Student: The target is the Fe2OG dioxygenase domain of alpha-ketoglutarate dependent kainoid synthase, from Pseudo-nitzschia multiseries.

Target sequence: TINSKKMFFTNRIYPQAEPSDEEEITHRLVPHLDTSFITLANQVPADNGFQGLFVETGDGKKVKVPGIRNSYLVFIGQSLSYLTKNYLPSALHGVDKPPSDLFEGSERSSLITFYEP

Starting minibinder: SNRIRILRILYDEDTPILEFFLDEGGEVRRVRIEGVPGVDGIEELLERVKDDPEASVAAHIYAIAMLLYAGDEDSLERAEEVYEELRELVEELQ

Co-folded model of the target and the binder:
């Protein structure tokens, strides 16, 4: 049965070159799997055109997933993957760090909803 | 076999589109279903794609997402029913 709904707002602003504190930062959001059943994401693209969201294929290739106005992404979470015996593999995804020449205007936002079984 | 990784629902003013990505042995192919309805038209969508297994899987996932998003009691009950249909479909495809 449908279990719970969780609303999650993320708004990150990168209008300036952010010093990595002493550590090399490679991602705005490190690659991960959602533990949800389904994750629904509405993406607002960056003003300067930066597109940082990616999904990895089963053989480890990164595929860029552009943010498009008036669209939703549906990610398959680990719960649904388990329940379908991995017929629907969960989507490993993350957000790249913008290149330094695109820091200005690279902020993006998303509305994320997690559905749990 | 090919596995769907993510789906995208593209709205425009006239013709909403369901787009999904298939992982075909490391190559990703985009497939589109045009004219996807809102919650009230889910049964028509499922019938329209019933003979295309990959489109049918994607449409069931879309239907579940839309019904969960609608969130009322009837939609949640229907989402559970669509999920069971998806499970049966996946079992047949494996």
């Amino acid at each position: 049965t449908i279990n719970s709904k969780k609303m999650f707002f993320t708004n990150r602003i990168y209008p300036q070159a952010e010093p990595s504190d002493e550590e090399e930062i490679t991602h705005r959001l490190v690659p991960h799997l959602d533990t949800s059943f389904i994750t629904l994401a509405n993406q607002v693209p960056a003003d300067n055109g930066f597109q940082g969201l990616f999904v990895e294929t089963g053989d480890g290739k990164k595929v860029k997933v552009p943010g498009i106005r008036n669209s939703y992404l549906v990610f398959i979470g680990q719960s649904l993957s388990y329940l379908t015996k991995n017929y629907l593999p969960s989507a490993l995804h993350g957000v790249d760090k913008p290149p330094s020449d695109l820091f200005e205007g690279s902020e993006r936002s998303s509305l994320i909803t997690f559905y749990e079984p | 076999s090919n596995r769907i990784r993510i789906l995208r629902i593209l709205y425009d003013e006239d013709t909403p589109i369901l787009e999904f990505f298939l992982d075909e042995g490391g190559e990703v192919r985009r497939v589109r279903i045009e004219g996807v309805p809102g919650v009230d038209g889910i049964e028509e969508l499922l019938e329209r794609v019933k003979d295309d297994p990959e489109a049918s899987v994607a449409a069931h996932i879309y239907a579940i997402a839309m019904l969960l998003y609608a969130g009322d009691e009837d939609s949640l009950e229907r989402a559970e029913e669509v999920y069971e249909e998806l499970r049966e479909l996946v079992e047949e495809l494996q």

Tutor: Every structure and binding effect discussed here is a computational prediction, not a measurement.

Student: The first mutant carries I6L and I61L. Binder I6, in strand 1, packs against target V65 and F75, and binder I61, in helix 2, against target L88. What happens?

Tutor: Predicted affinity rises, making this the running best. L6 adds target L73 to its contacts, while L61 only grazes L80 and L88. Leucine may fit the hydrophobic patch at position 6 better, though neither mutation is tested alone.

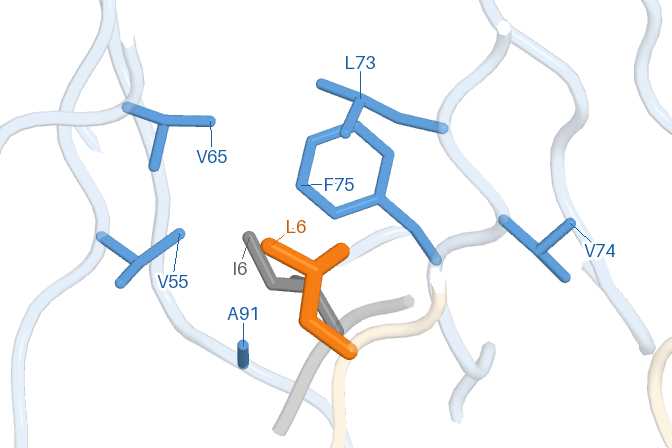
I6L near target V65, L73 and F75, with the old side chain gray, the new one orange and target residues blue. The close-ups each come from a single predicted structure, whose polar contacts are dashed; the text goes by what most predictions agree on, which may be fewer bonds.

Student: What about N2S and R8P? N2, near the binder's start, touches target G58; R8, in strand 1, touches I68 and L73.

Tutor: This ranks far lower. Both new residues barely reach the target, L6 loses L73 and F75, and binder Y11 loses its backbone hydrogen bond to N70. Proline lacks an amide hydrogen and probably distorts the strand pairing.

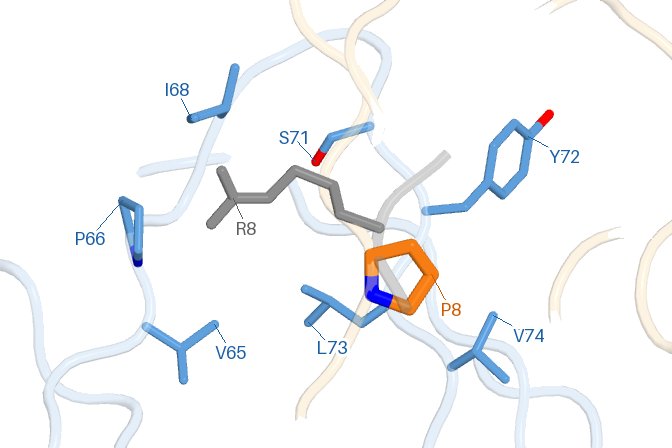
R8P beside target I68, Y72, L73 and V74.

Student: And E80I with V90A, in helix 3? E80 grazes target T1 and I2, while V90 rests against T84 and Y87.

Tutor: The ranking is about level, so the running best stays. I80 finds no stable partner and A90 keeps Y87, suggesting the lost contacts matter little.

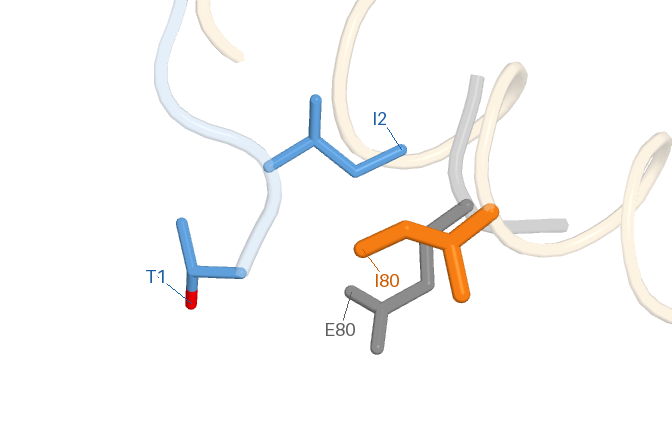
E80I near target T1 and I2.

Student: How about I9W and A65L? I9, in strand 1, pairs backbones with target Y72 and touches V74. A65, in helix 2, skims I38 and V74.

Tutor: Predicted affinity falls. W9 keeps the pairing but packs against Y72 instead of V74. L65 reaches L40 and Y115, while binder L68 loses I38. The added bulk may displace existing packing.

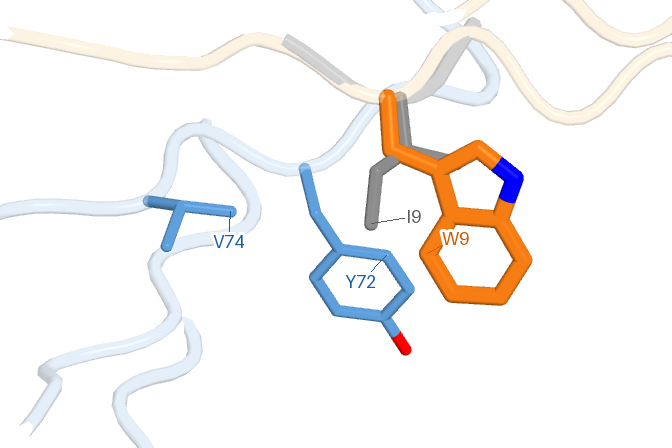
I9W with target Y72 and V74.

Student: Take L6I and Q94H. L6 contacts target V65, L73 and F75; the terminal Q94 touches Y87 and hydrogen-bonds to T84's backbone.

Tutor: That ranks lower. I6 only brushes V55, and H94 keeps Y87 without the hydrogen bond. Either loss could be responsible.

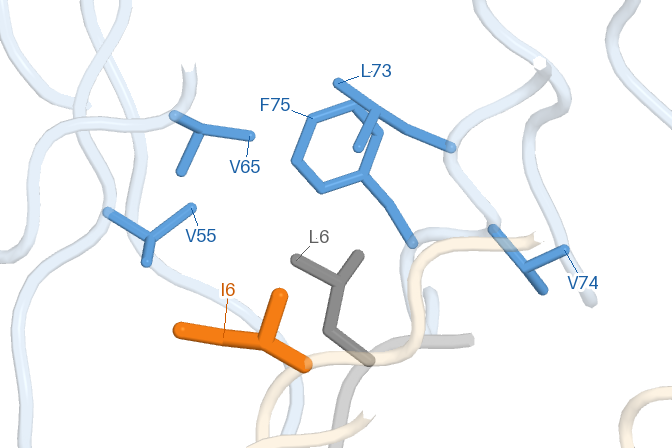
L6I among target V55, V65, L73 and F75.

Student: Suppose L6I comes with S1M, P37L and L61I. L6 has those same partners, terminal S1 grazes target N86, loop residue P37 has no steady contact, and L61 skims L80 and L88.

Tutor: Predicted affinity drops. M1 reaches Y87, I61 regains L88 and L37 stays unengaged, but I6 holds only F75. Thinner packing at position 6 is a plausible cause.

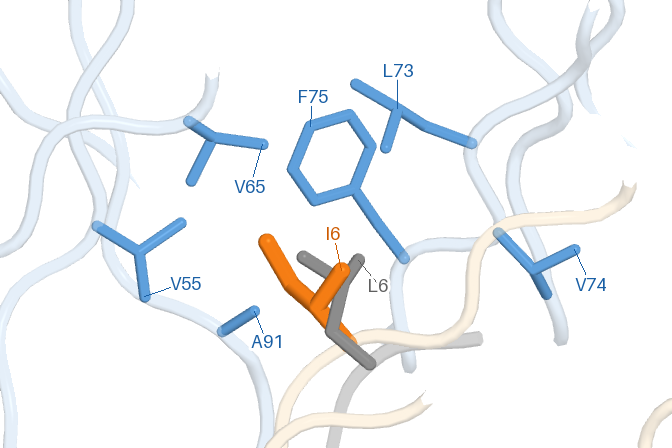
L6I near target V65, L73, F75 and A91.

Student: Now R5I, L10I, Y11F and F21Y. In strand 1, R5 contacts target I76, L88 and P89, and L10 grazes I68 through S71. Loop residue Y11 pairs with N70 and touches Y72. F21, in strand 2, has no stable partner.

Tutor: This ranks higher and becomes the running best. I5 meets T57 and A91, I10 meets S71, F11 adds packing against N70, and Y21 reaches V63. Binder E27 also forms a salt bridge with K61. The broader interface probably helps, but no single mutation can take the credit.

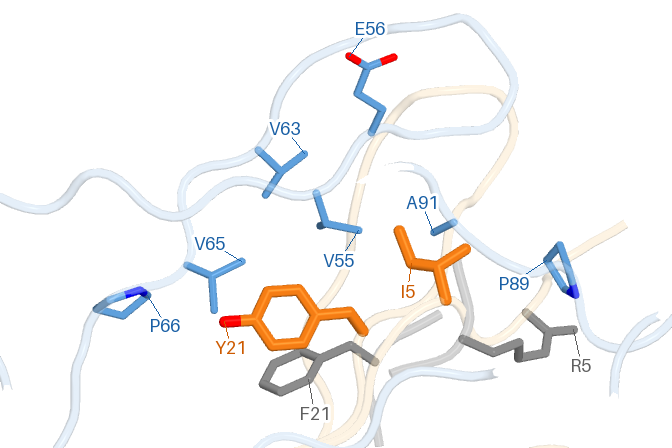
R5I and F21Y with target V55, V63, V65, P89 and A91.

Student: What of I4L and L6V? I4, in strand 1, brushes target I76 and P89; L6 holds V65, L73 and F75.

Tutor: Predicted affinity is essentially unchanged, and neither is kept. L4 stays peripheral and V6 retains L73 and F75. Binder Y21 picks up V65, perhaps covering for the shorter side chain.

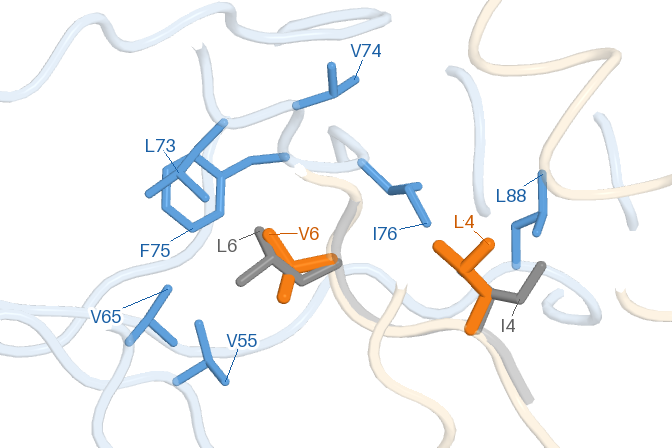
L6V and I4L near target V65, L73, F75 and I76.

Student: And L6K with L93V? L6 sits in its usual patch, and L93, in helix 3, leans on target Y87.

Tutor: Predicted affinity falls sharply, and no reliable binding arrangement emerges. Burying lysine's charge among hydrophobic residues is the likely problem, although L93V may contribute.

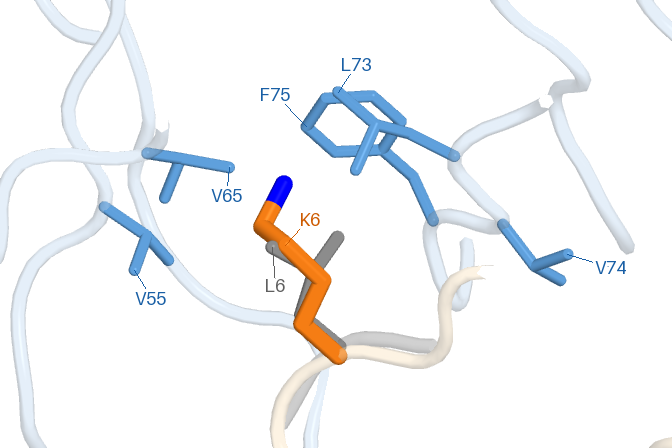
L6K beside target V65, L73 and F75.

Student: Consider R8M and Y83L. R8 hydrogen-bonds to target P66's backbone and touches I68, S71 and L73. Binder Y83, in helix 3, contacts target F37, L80 and L83.

Tutor: Predicted affinity rises, giving a new running best. M8 lies against P66, I68 and L73, and binder L83 keeps target F37 and L83. Binder R30 gains a hydrogen bond to K64's backbone. Methionine may suit this nonpolar surface by offering arginine's flexibility without its charge, but the two mutations aren't separated.

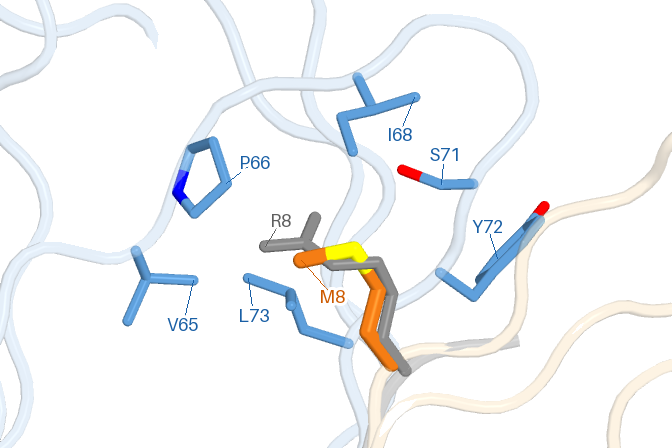
R8M with target P66, I68, S71 and L73.

Student: What about I9Y and R30Y? I9 pairs with target Y72 and touches V74; R30, in strand 3, makes that bond to K64.

Tutor: The mutant ranks lower. Y9 keeps its pairing but loses V74, and Y30 merely brushes V63. Both aromatics tried at position 9 give up V74, hinting that isoleucine fits better, though the lost hydrogen bond could also matter.

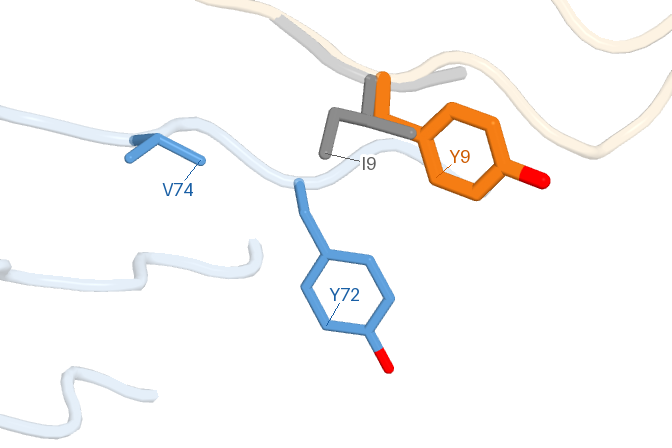
I9Y beside target Y72 and V74.

Student: Now I5R, L6V, F11L and L61I. I5 touches target V55 and A91, L6 its usual three, F11 both N70 and Y72, and L61 touches I38.

Tutor: Predicted affinity falls steeply, and the binder shifts. L11 pairs with Y72 instead of N70, suggesting a slipped strand. R5 meets T57, G58 and P89, I61 meets I76, and V6 only grazes I76. Three of these residues are tolerated in earlier designs, so F11L or the combination may be responsible.

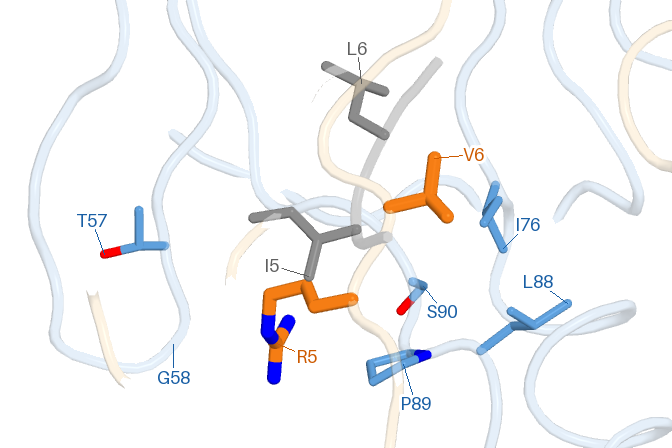
I5R and L6V near target T57, G58, I76 and P89, with the old binder laid onto the new pose.

Student: How do R3W, L6F, L68W and L86V fare? R3, in strand 1, contacts target Y87 and P89, and L6 its patch. L68, in helix 2, touches M7, L40 and Y115; L86, in helix 3, touches L88.

Tutor: They rank lower. F6 adds V55, and W68 trades M7 for T113 and F114. But W3 and V86 barely make contact, and binder Y21 loses V63 and V65. The larger rings may gain packing at their neighbours' expense.

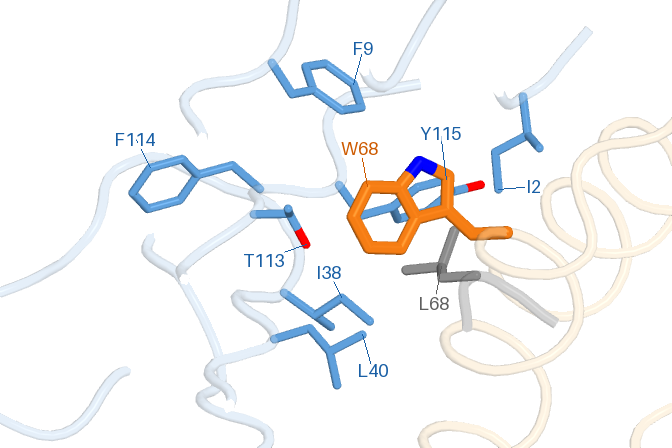
L68W among target L40, T113, F114 and Y115.

Student: And L7K with L83A? L7, in strand 1, both pairs with and packs against target V74. Binder L83 touches target F37 and L83.

Tutor: Predicted affinity drops a long way. K7 keeps only the backbone bond, A83 keeps only F37, and binder E80 loses its salt bridge to target K6. Weaker hydrophobic packing at both sites is a likely cause.

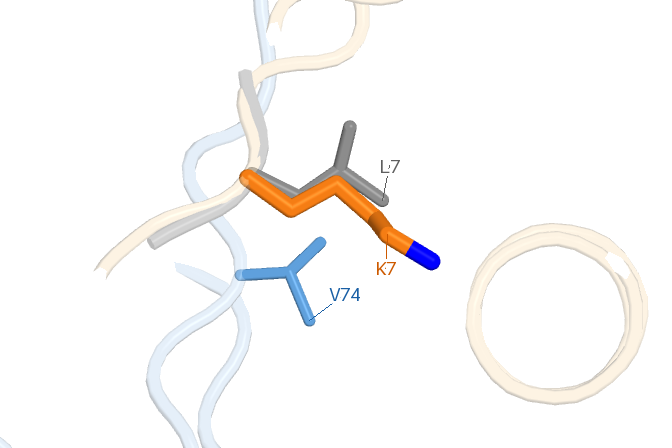
L7K next to target V74.

Student: What about L7F and Y21E? L7 holds target V74, while Y21 covers V63 and V65.

Tutor: This ranks much lower. F7 preserves both interactions with V74, but E21 has no lasting contact, and the salt bridge to target K61 disappears. Glutamate probably suits those valines poorly, though F7 might also crowd the interface.

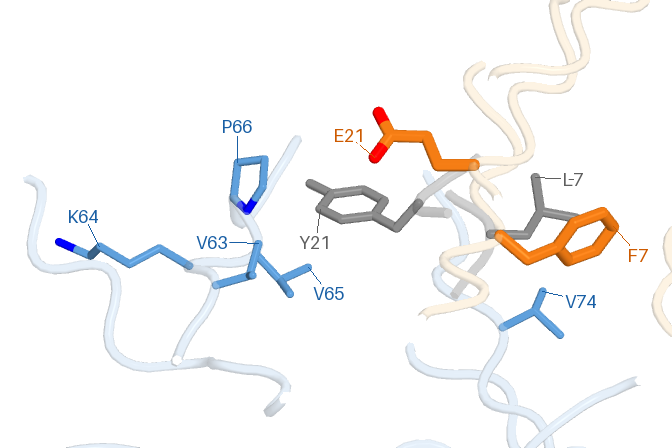
L7F and Y21E with target V63, V65 and V74.

Student: Take I5Q, L7A, F11D and R87E. I5 touches target V55 and A91, L7 holds V74, and F11 pairs with N70 and rests on Y72. Binder R87, in helix 3, touches target L83.

Tutor: Predicted affinity falls heavily. A7 and E87 keep their partners, but Q5 makes only glancing contacts and D11 loses Y72. The backbone bonds at 7 and 11 survive, so pairing apparently needs nonpolar packing around it.

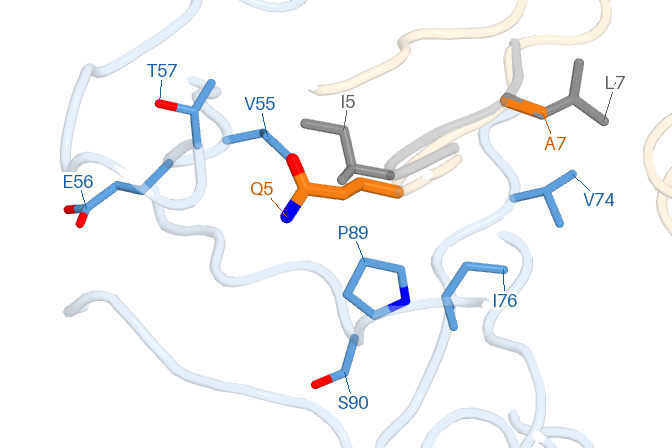
I5Q and L7A near target V55, V74, I76 and P89.

Student: Which design is best overall?

Tutor: The one carrying R5I, I6L, R8M, L10I, Y11F, F21Y, I61L and Y83L. It ranks far higher than the start, with a confidently predicted interface.

Final sequence: SNRIILLMIIFDEDTPILEFYLDEGGEVRRVRIEGVPGVDGIEELLERVKDDPEASVAAHLYAIAMLLYAGDEDSLERAEEVLEELRELVEELQ

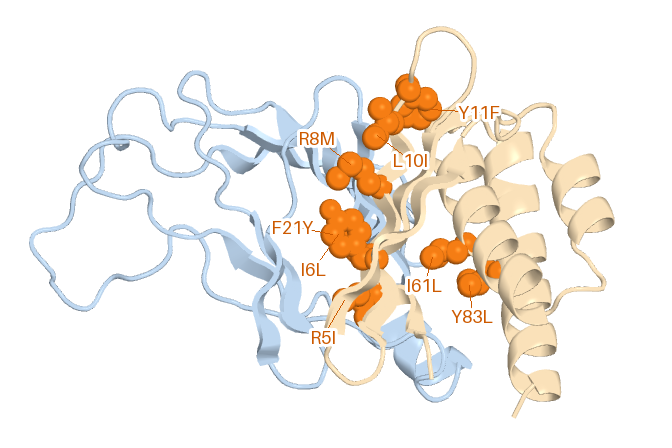
The final complex, target pale blue and binder pale orange, with side chains that differ from the start as orange spheres.

Student: So what does this target want?

Tutor: The predictions favor a strand whose positions 7, 9 and 11 pair with target V74, Y72 and N70, surrounded by hydrophobic side chains. That means binder L6 against V65, L73 and F75, M8 against P66, I68 and L73, aliphatic residues at 5, 7, 9 and 10, and aromatics at 11 and 21. The helices add nonpolar packing, with binder L68 on target L40 and Y115, and binder L83 on target F37 and L83.

They disfavor proline at 8, charges at 6, 7, 11 or 21, and large rings at 9. Since mutations always come in groups, these preferences remain inferences.